A phenylalanine on a loop, beside the edge of a β-sheet, marks the binding site on this target, the PqqD family protein of the HPr-rel-A system from Sphingobium subterraneum. Nothing here is measured in a lab: every structure and every outcome is a computed prediction.

Target sequence: MTHYRPAGKDALVVRSLDGFTLLYHRPSGQTHLVASPVPEIIQVLQKVDADISTLYEVLAHDFDLGDRAEAIAELTHHVDALVALGLIRPA

Starting minibinder, 67 residues: NLNMTFEELLKEVEKSDVFGNNFVVTDSKGEVTKFESESKVEGFKELRSSLSDKGLVIDFVELKEIQ

This is the structural model for those sequences.
């Protein structure tokens, strides 16, 4: 199973606004506007390298993610986008 | 940990060397939109206006807390 991790330890400057999160990615110079579940995904991966199944299990402890298969599909899509943007990487 | 206001954000943006001119918006479905502005301050104003005008209520699957 593919595990994921953040692309760099000090790569992100994080600021919370009303209902949204801004992530400044230092290596790319890009300013990202994100909403749930992206900030939560990144917080998990900053603490532990995880595959999609583990990511689901960790998030499901604190949140009702609904149907497991649908949640995993949604998390996979978000993870793929984050990899493409360079915010996380395969380990 | 406190949420900042947009006015507080603009002040930080004006005074810092972070938050560039290249913006990336990722919605709740993982769809990505990119744009670049003439300045970072104008980019942030455009971002706020864009969210208001388009009803980019990013379609959150709102994560429900489990008691």

At the start, binder N22, V24 and T26 pair through their backbones with target T31 and L33. Binder F19 lies against target V13, R15 and Y24, binder L47 covers target L33, and the binder's third helix reaches target F20 and D62 to D64. Each variant mutates the incumbent, the best binder so far, and is carried forward only if it improves on it.

What does N3L/K29H/I58W/F60L do to the starting design?

Result: It is predicted to be harmless, and the incumbent stays. The binder loses the contacts of N3 with target L17 and of F60 with target F20 and A35, plus a backbone hydrogen bond from K29 to target H77. Its new W58 meets target F20, so one aromatic ring may stand in for another.

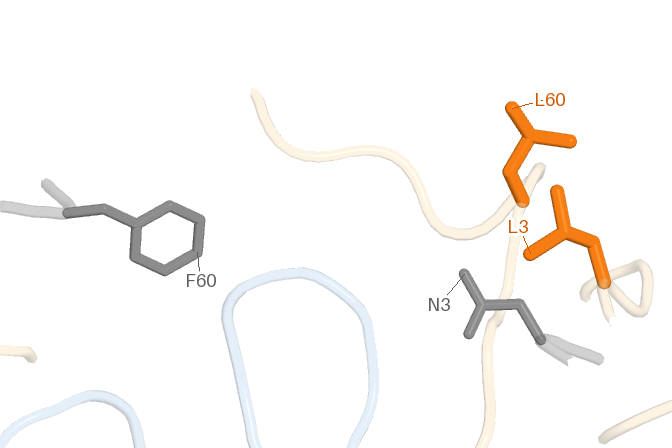
F60L and N3L, with the old binder laid onto the new pose; close-ups show old side chains gray, new ones orange and any nearby target residues blue. In every panel, a dashed line is a polar contact in that particular model; the description keeps to bonds found in a majority of the models.

How does S50A fare in the second helix?

Result: The mutation is computed to be neutral and is not kept. Neither serine nor alanine holds a steady contact with the target here.

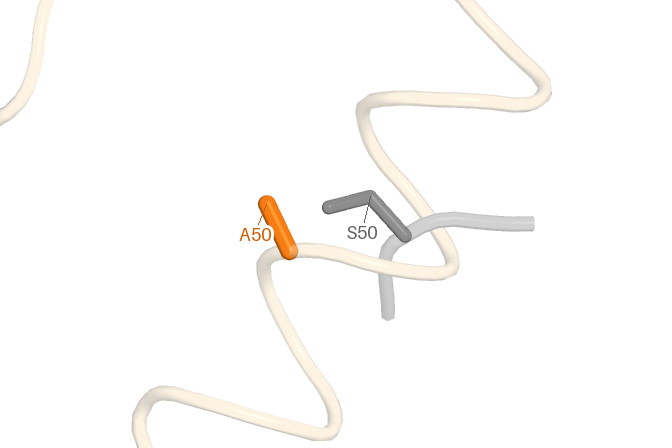
S50A, with no target residue near enough to draw.

What follows from K64S in the third helix?

Result: Predicted binding is about unchanged, so the incumbent stays. The backbone hydrogen bond to target D64 disappears, as do neighboring contacts with target F20, D62 and F63, suggesting that these contribute little.

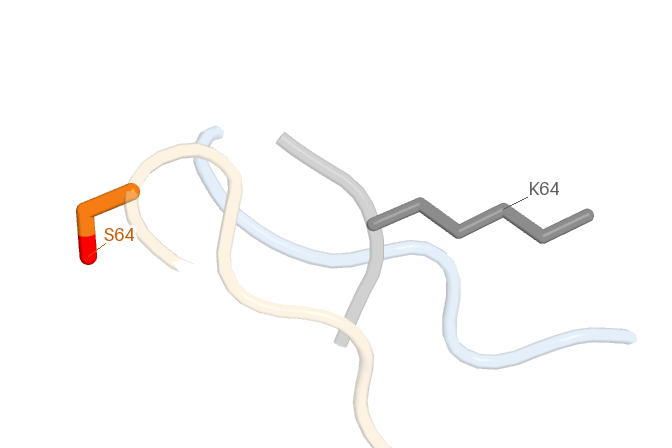
K64S, with the old binder laid onto the new pose.

What about N3Q/K64L?

Result: The pair is predicted to impair binding. Both positions lose their contacts and the binder shifts, giving up contacts of its M4 and L9 with target R15 to L17, while its V18 and F19 gain others. Earlier substitutions at both positions are tolerated, so the cause is unclear.

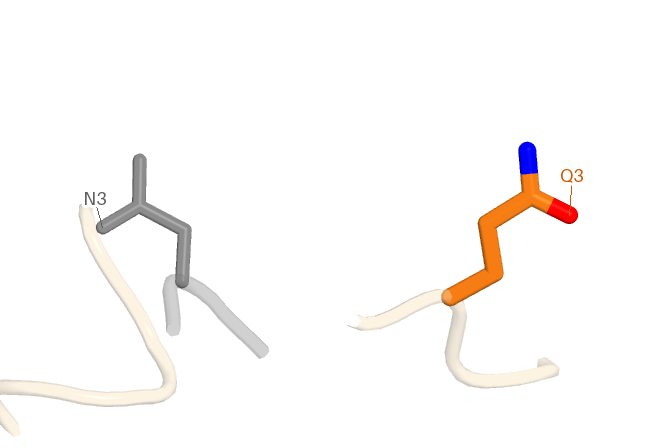
N3Q, with the old binder laid onto the new pose.

How does L47S affect the design?

Result: It is predicted to be very harmful, leaving no reliable binding arrangement. Binder L47 rests against target L33, and a small, polar serine probably cannot replace that hydrophobic cover beside the paired strands.

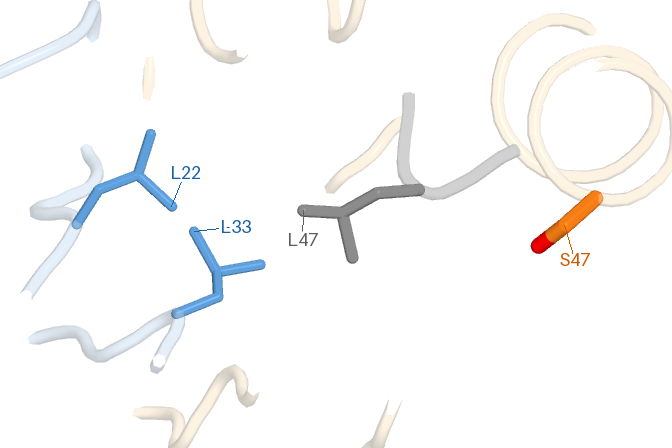
L47S laid onto the earlier pose, with target L22 and L33.

What happens with F19K/T26I/V32I/K34E?

Result: This variant is computed to be strongly unfavorable and cannot be placed with confidence. It removes the ring lying against target V13, R15 and Y24 and alters strand positions near target L33 and L85. That ring may matter in this arrangement, but no mutation is isolated.

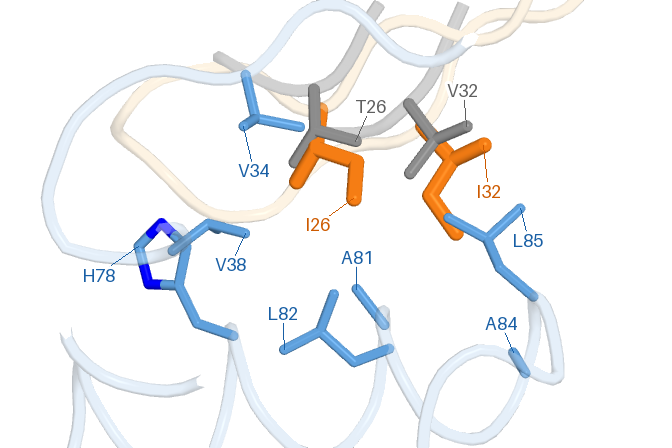
T26I and V32I, with target residues including V34, H78, L82 and L85.

Where does E12R/F19I/S28Q/L63S lead?

Result: It is predicted to be harmful. Binder E12's salt bridge to target R15 is lost, binder I19 meets target L22 and T31 in place of the ring's partners, and binder S63 only grazes target D62 to D64. The binder shifts, though position 28 keeps its backbone bond to target H78. Charge reversal near target R15 may contribute.

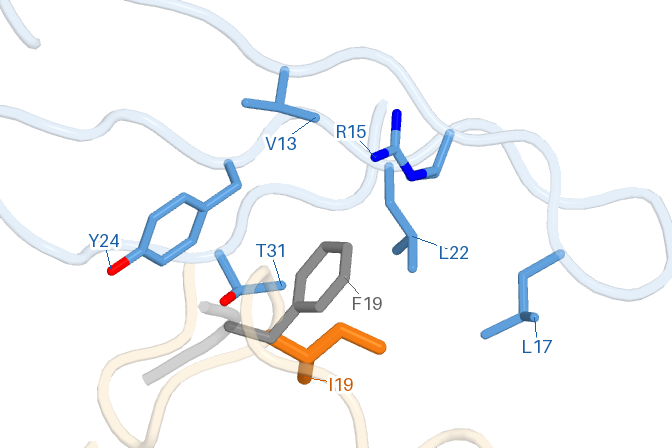
F19I, with target V13, R15, L17, L22, Y24 and T31.

What does G20P do in the loop before the first strand?

Result: Proline is predicted to impair binding severely, and no dependable complex emerges. Binder G20 makes a backbone hydrogen bond to target T31. Proline restricts the backbone and lacks an amide hydrogen, either of which could disrupt this approach to the target's strand.

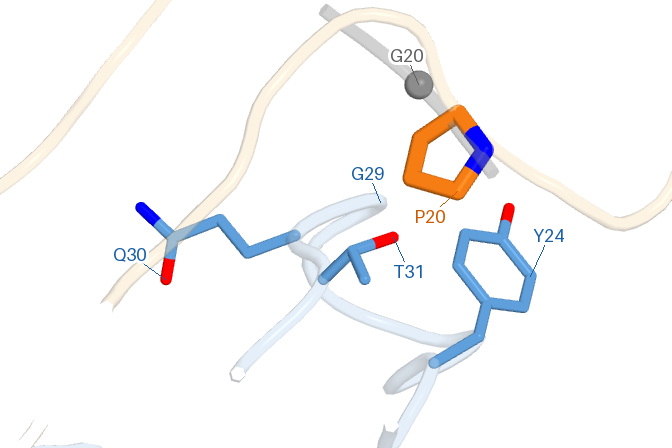
G20P, with target Y24, G29, Q30 and T31.

What is the effect of E12Q/V18F/V32L/L47Q?

Result: The combination is predicted to be very harmful, and its position on the target is uncertain. It removes the charge paired with target R15, enlarges side chains facing target Y24 and L85, and puts a polar group by target L33. The last change echoes L47S, though any of the four could contribute.

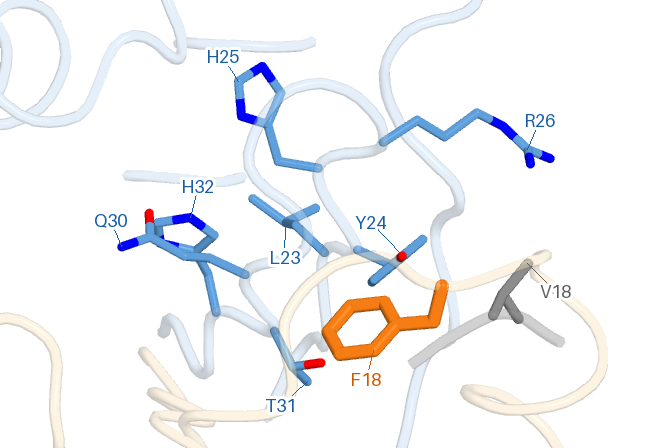
V18F laid onto the earlier pose, with target residues including Y24, R26 and H32.

How does G20S fare?

Result: Serine is predicted to improve binding, and this variant becomes the incumbent. It keeps the backbone bond to target T31 and adds hydrogen bonds to that residue and to the backbone of target G29. Binder F19 also gains contact with target L22 and T31. A small hydroxyl-bearing side chain seems to suit this polar spot.

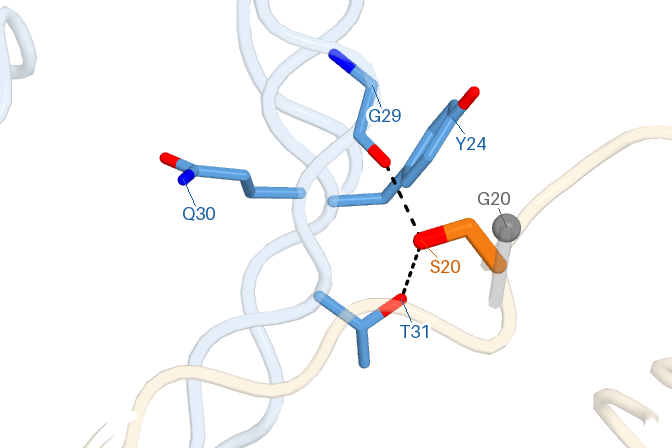
G20S, with target Y24, G29, Q30 and T31.

How does T26I/E62L compare with the incumbent?

Result: The pair is computed to be highly unfavorable, with no trustworthy placement. Binder T26 bonds to target L33 through its backbone, which isoleucine could also do, and binder E62 has no steady partner. These contacts do not explain the loss.

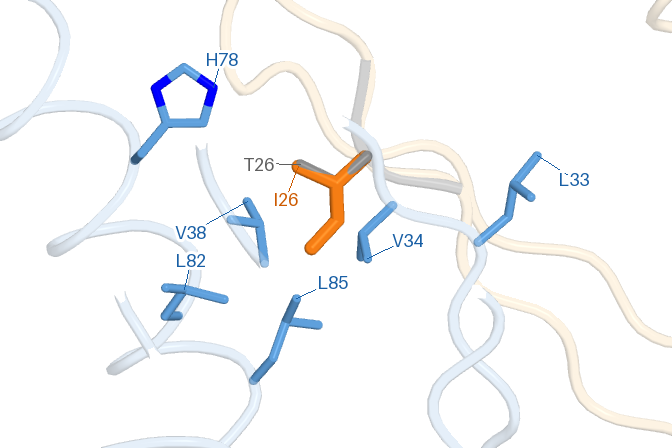
T26I, with target residues including L33, V34 and L85.

What does G55Q/D59L do in the third helix?

Result: It is predicted to be helpful, and both mutations are carried forward. Neither old residue has a lasting target contact. Binder Q55 now hydrogen-bonds to the backbone of target D18 and touches target F20, while binder L59 nestles among target F20, L22 and L33. The binder shifts, releasing its M4 and extending the strand pairing to target A35. Leucine plausibly suits this greasy patch better than a charged aspartate, but the credit cannot be split.

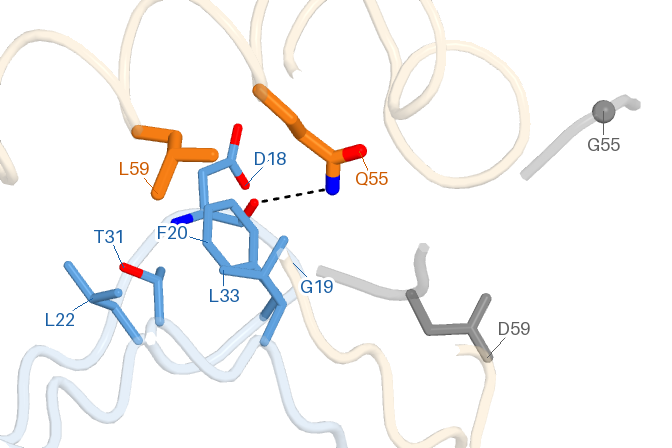
D59L and G55Q, with the old binder laid onto the new pose and target residues including D18, F20, L22 and L33.

What comes of K54I/L59Y?

Result: Binding is predicted to be badly impaired, with no convincing complex. Binder K54 has no regular partner, whereas binder L59 sits against target F20, L22 and L33. Tyrosine may be too bulky there, although it is not tested alone.

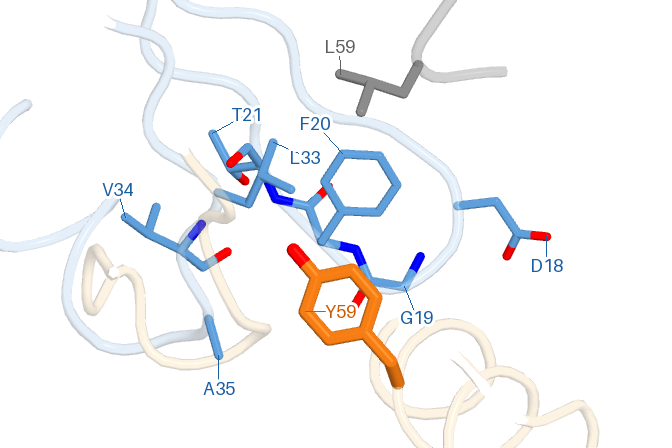
L59Y laid onto the earlier pose, with target residues including F20, L33 and A35.

What about F23L/D27E/E31A/K54L?

Result: This set is computed to be strongly unfavorable and cannot be reliably positioned. Binder F23 leans on target T31, while the other three residues brush the target at most. Losing the ring could unsettle the pairing strand, but the contacts single out no cause.

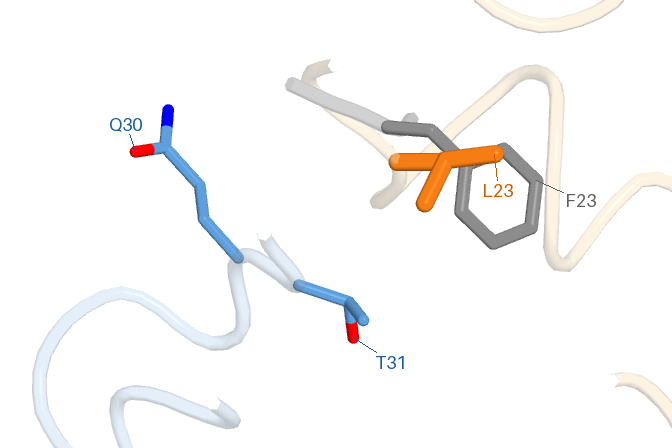
F23L, with target Q30 and T31.

How does I58K/E62L change things?

Result: The pair is predicted to be harmless and is not kept. Binder K58 retains contact with target L17 and adds a salt bridge to target D18. Binder L62 touches target R15 and L22 but forfeits the salt bridge to that arginine, so gain and loss may cancel.

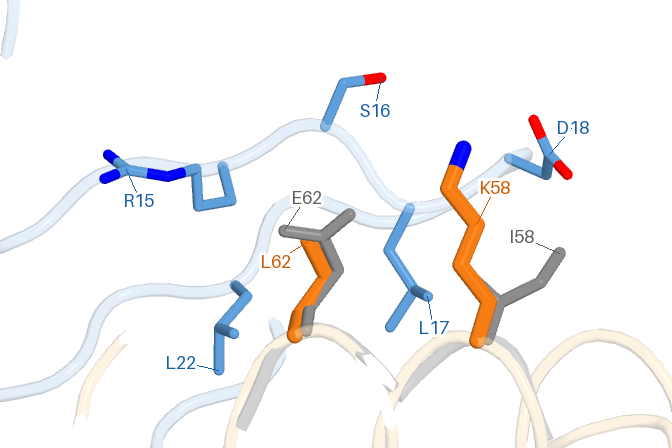
E62L and I58K, with target R15, S16, L17, D18 and L22.

What does N22S do on the first strand?

Result: It is computed to be neutral, and the incumbent stays. The hydrogen bond to target Q30 comes from the binder's backbone and survives, which probably explains the tolerance.

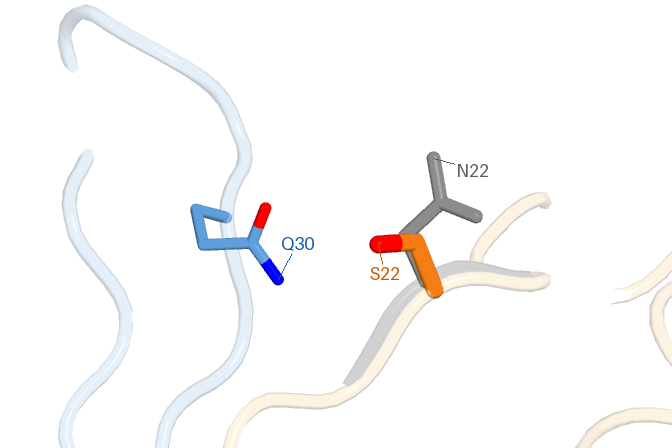
N22S, with target Q30.

Where does F19K/T26I/S50A/I58K lead?

Result: The variant is predicted to improve binding and becomes the incumbent. Binder I26 keeps the backbone bonds to target L33 and A35 and adds hydrophobic contact with target V34 and L85. Binder K58 bridges to target D18, this time with binder E62 retained, and binder A50 merely skims target F20. Position 19 has no steady contact before or after, so the shifted arrangement may be why its ring is now dispensable. The added packing and charge pairing are plausible contributors, but neither is isolated, and T26I also appears in two strongly unfavorable variants before the shift.

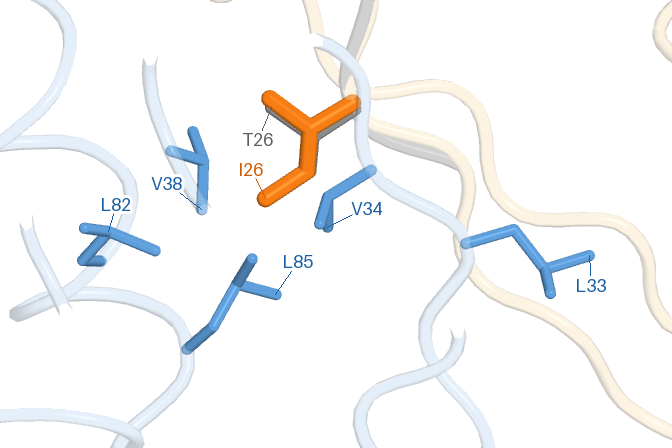
T26I, with target L33, V34, V38, L82 and L85.

What happens with S20L/Q55G/K58Y/L59I?

Result: It is predicted to be very harmful, with no credible placement. It strips the side chains that bond to target T31 and D18 and reshapes the one facing target L17, L22 and L33. Losing several polar links at once may be responsible.

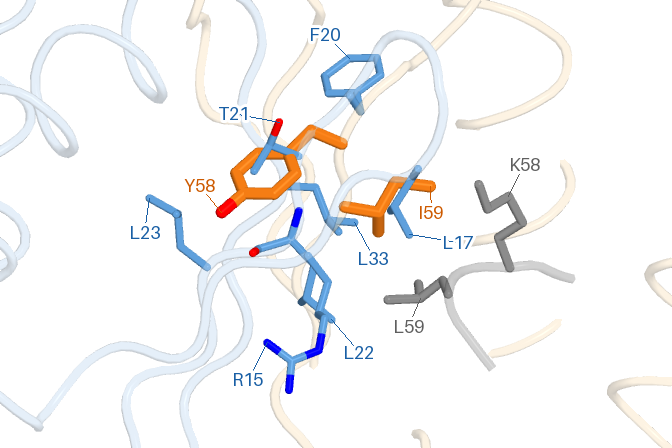
K58Y and L59I laid onto the earlier pose, with target residues including L17, F20, L22 and L33.

How does V24Y/I26V/K58F/L59Y fare?

Result: These mutations are computed to be highly unfavorable, leaving the complex unresolved. Tyrosines replace smaller side chains against target H32 and L85 and against the target's leucine patch, position 26 shrinks, and the charge facing target D18 goes. Crowding is a reasonable guess, consistent with the other L59Y variant.

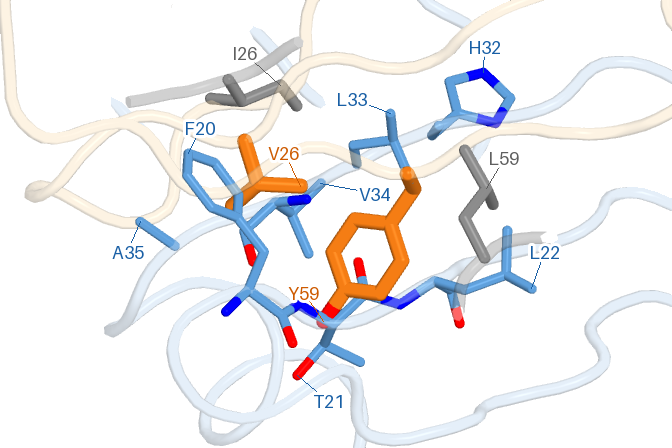
L59Y and I26V laid onto the earlier pose, with target residues including F20, L22, L33 and V34.

The best design overall carries F19K/G20S/T26I/S50A/G55Q/I58K/D59L. It is predicted to bind far better than the start, with a confidently modelled interface.

Final sequence: NLNMTFEELLKEVEKSDVKSNNFVVIDSKGEVTKFESESKVEGFKELRSALSDKQLVKLFVELKEIQ

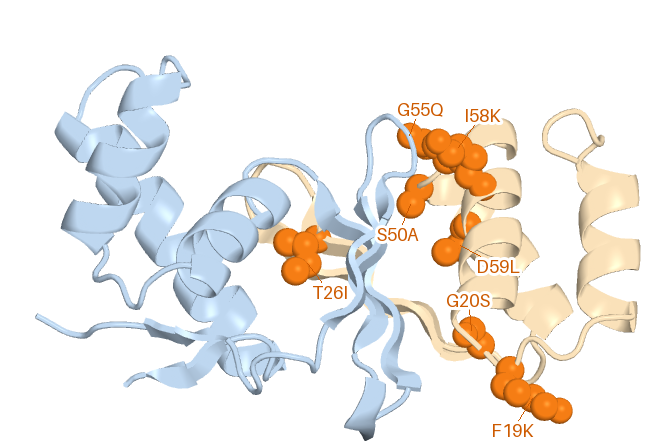
The final complex, with the target pale blue, the binder pale orange and side chains that differ from the start as orange spheres.

The predictions favor a binder strand whose positions 24 and 26 pair with the backbone of target T31, L33 and A35, with hydrophobic side chains on both faces. On one face, binder V24, I26 and V32 gather around target L85. On the other, binder F23, V25, L47, L51 and L59 cover the patch formed by target L17, F20, L22 and L33. Binder L63, I66 and Q67 extend the interface to target Y24.

At the rim, the predictions favor polar partners: a serine at binder position 20 for target T31, glutamine at 55 and lysine at 58 for target D18, and glutamate at 62 for target R15. They disfavor proline at binder position 20 and a polar residue at 47. Tyrosine at 59 also looks best avoided, though that evidence comes only from combined mutations.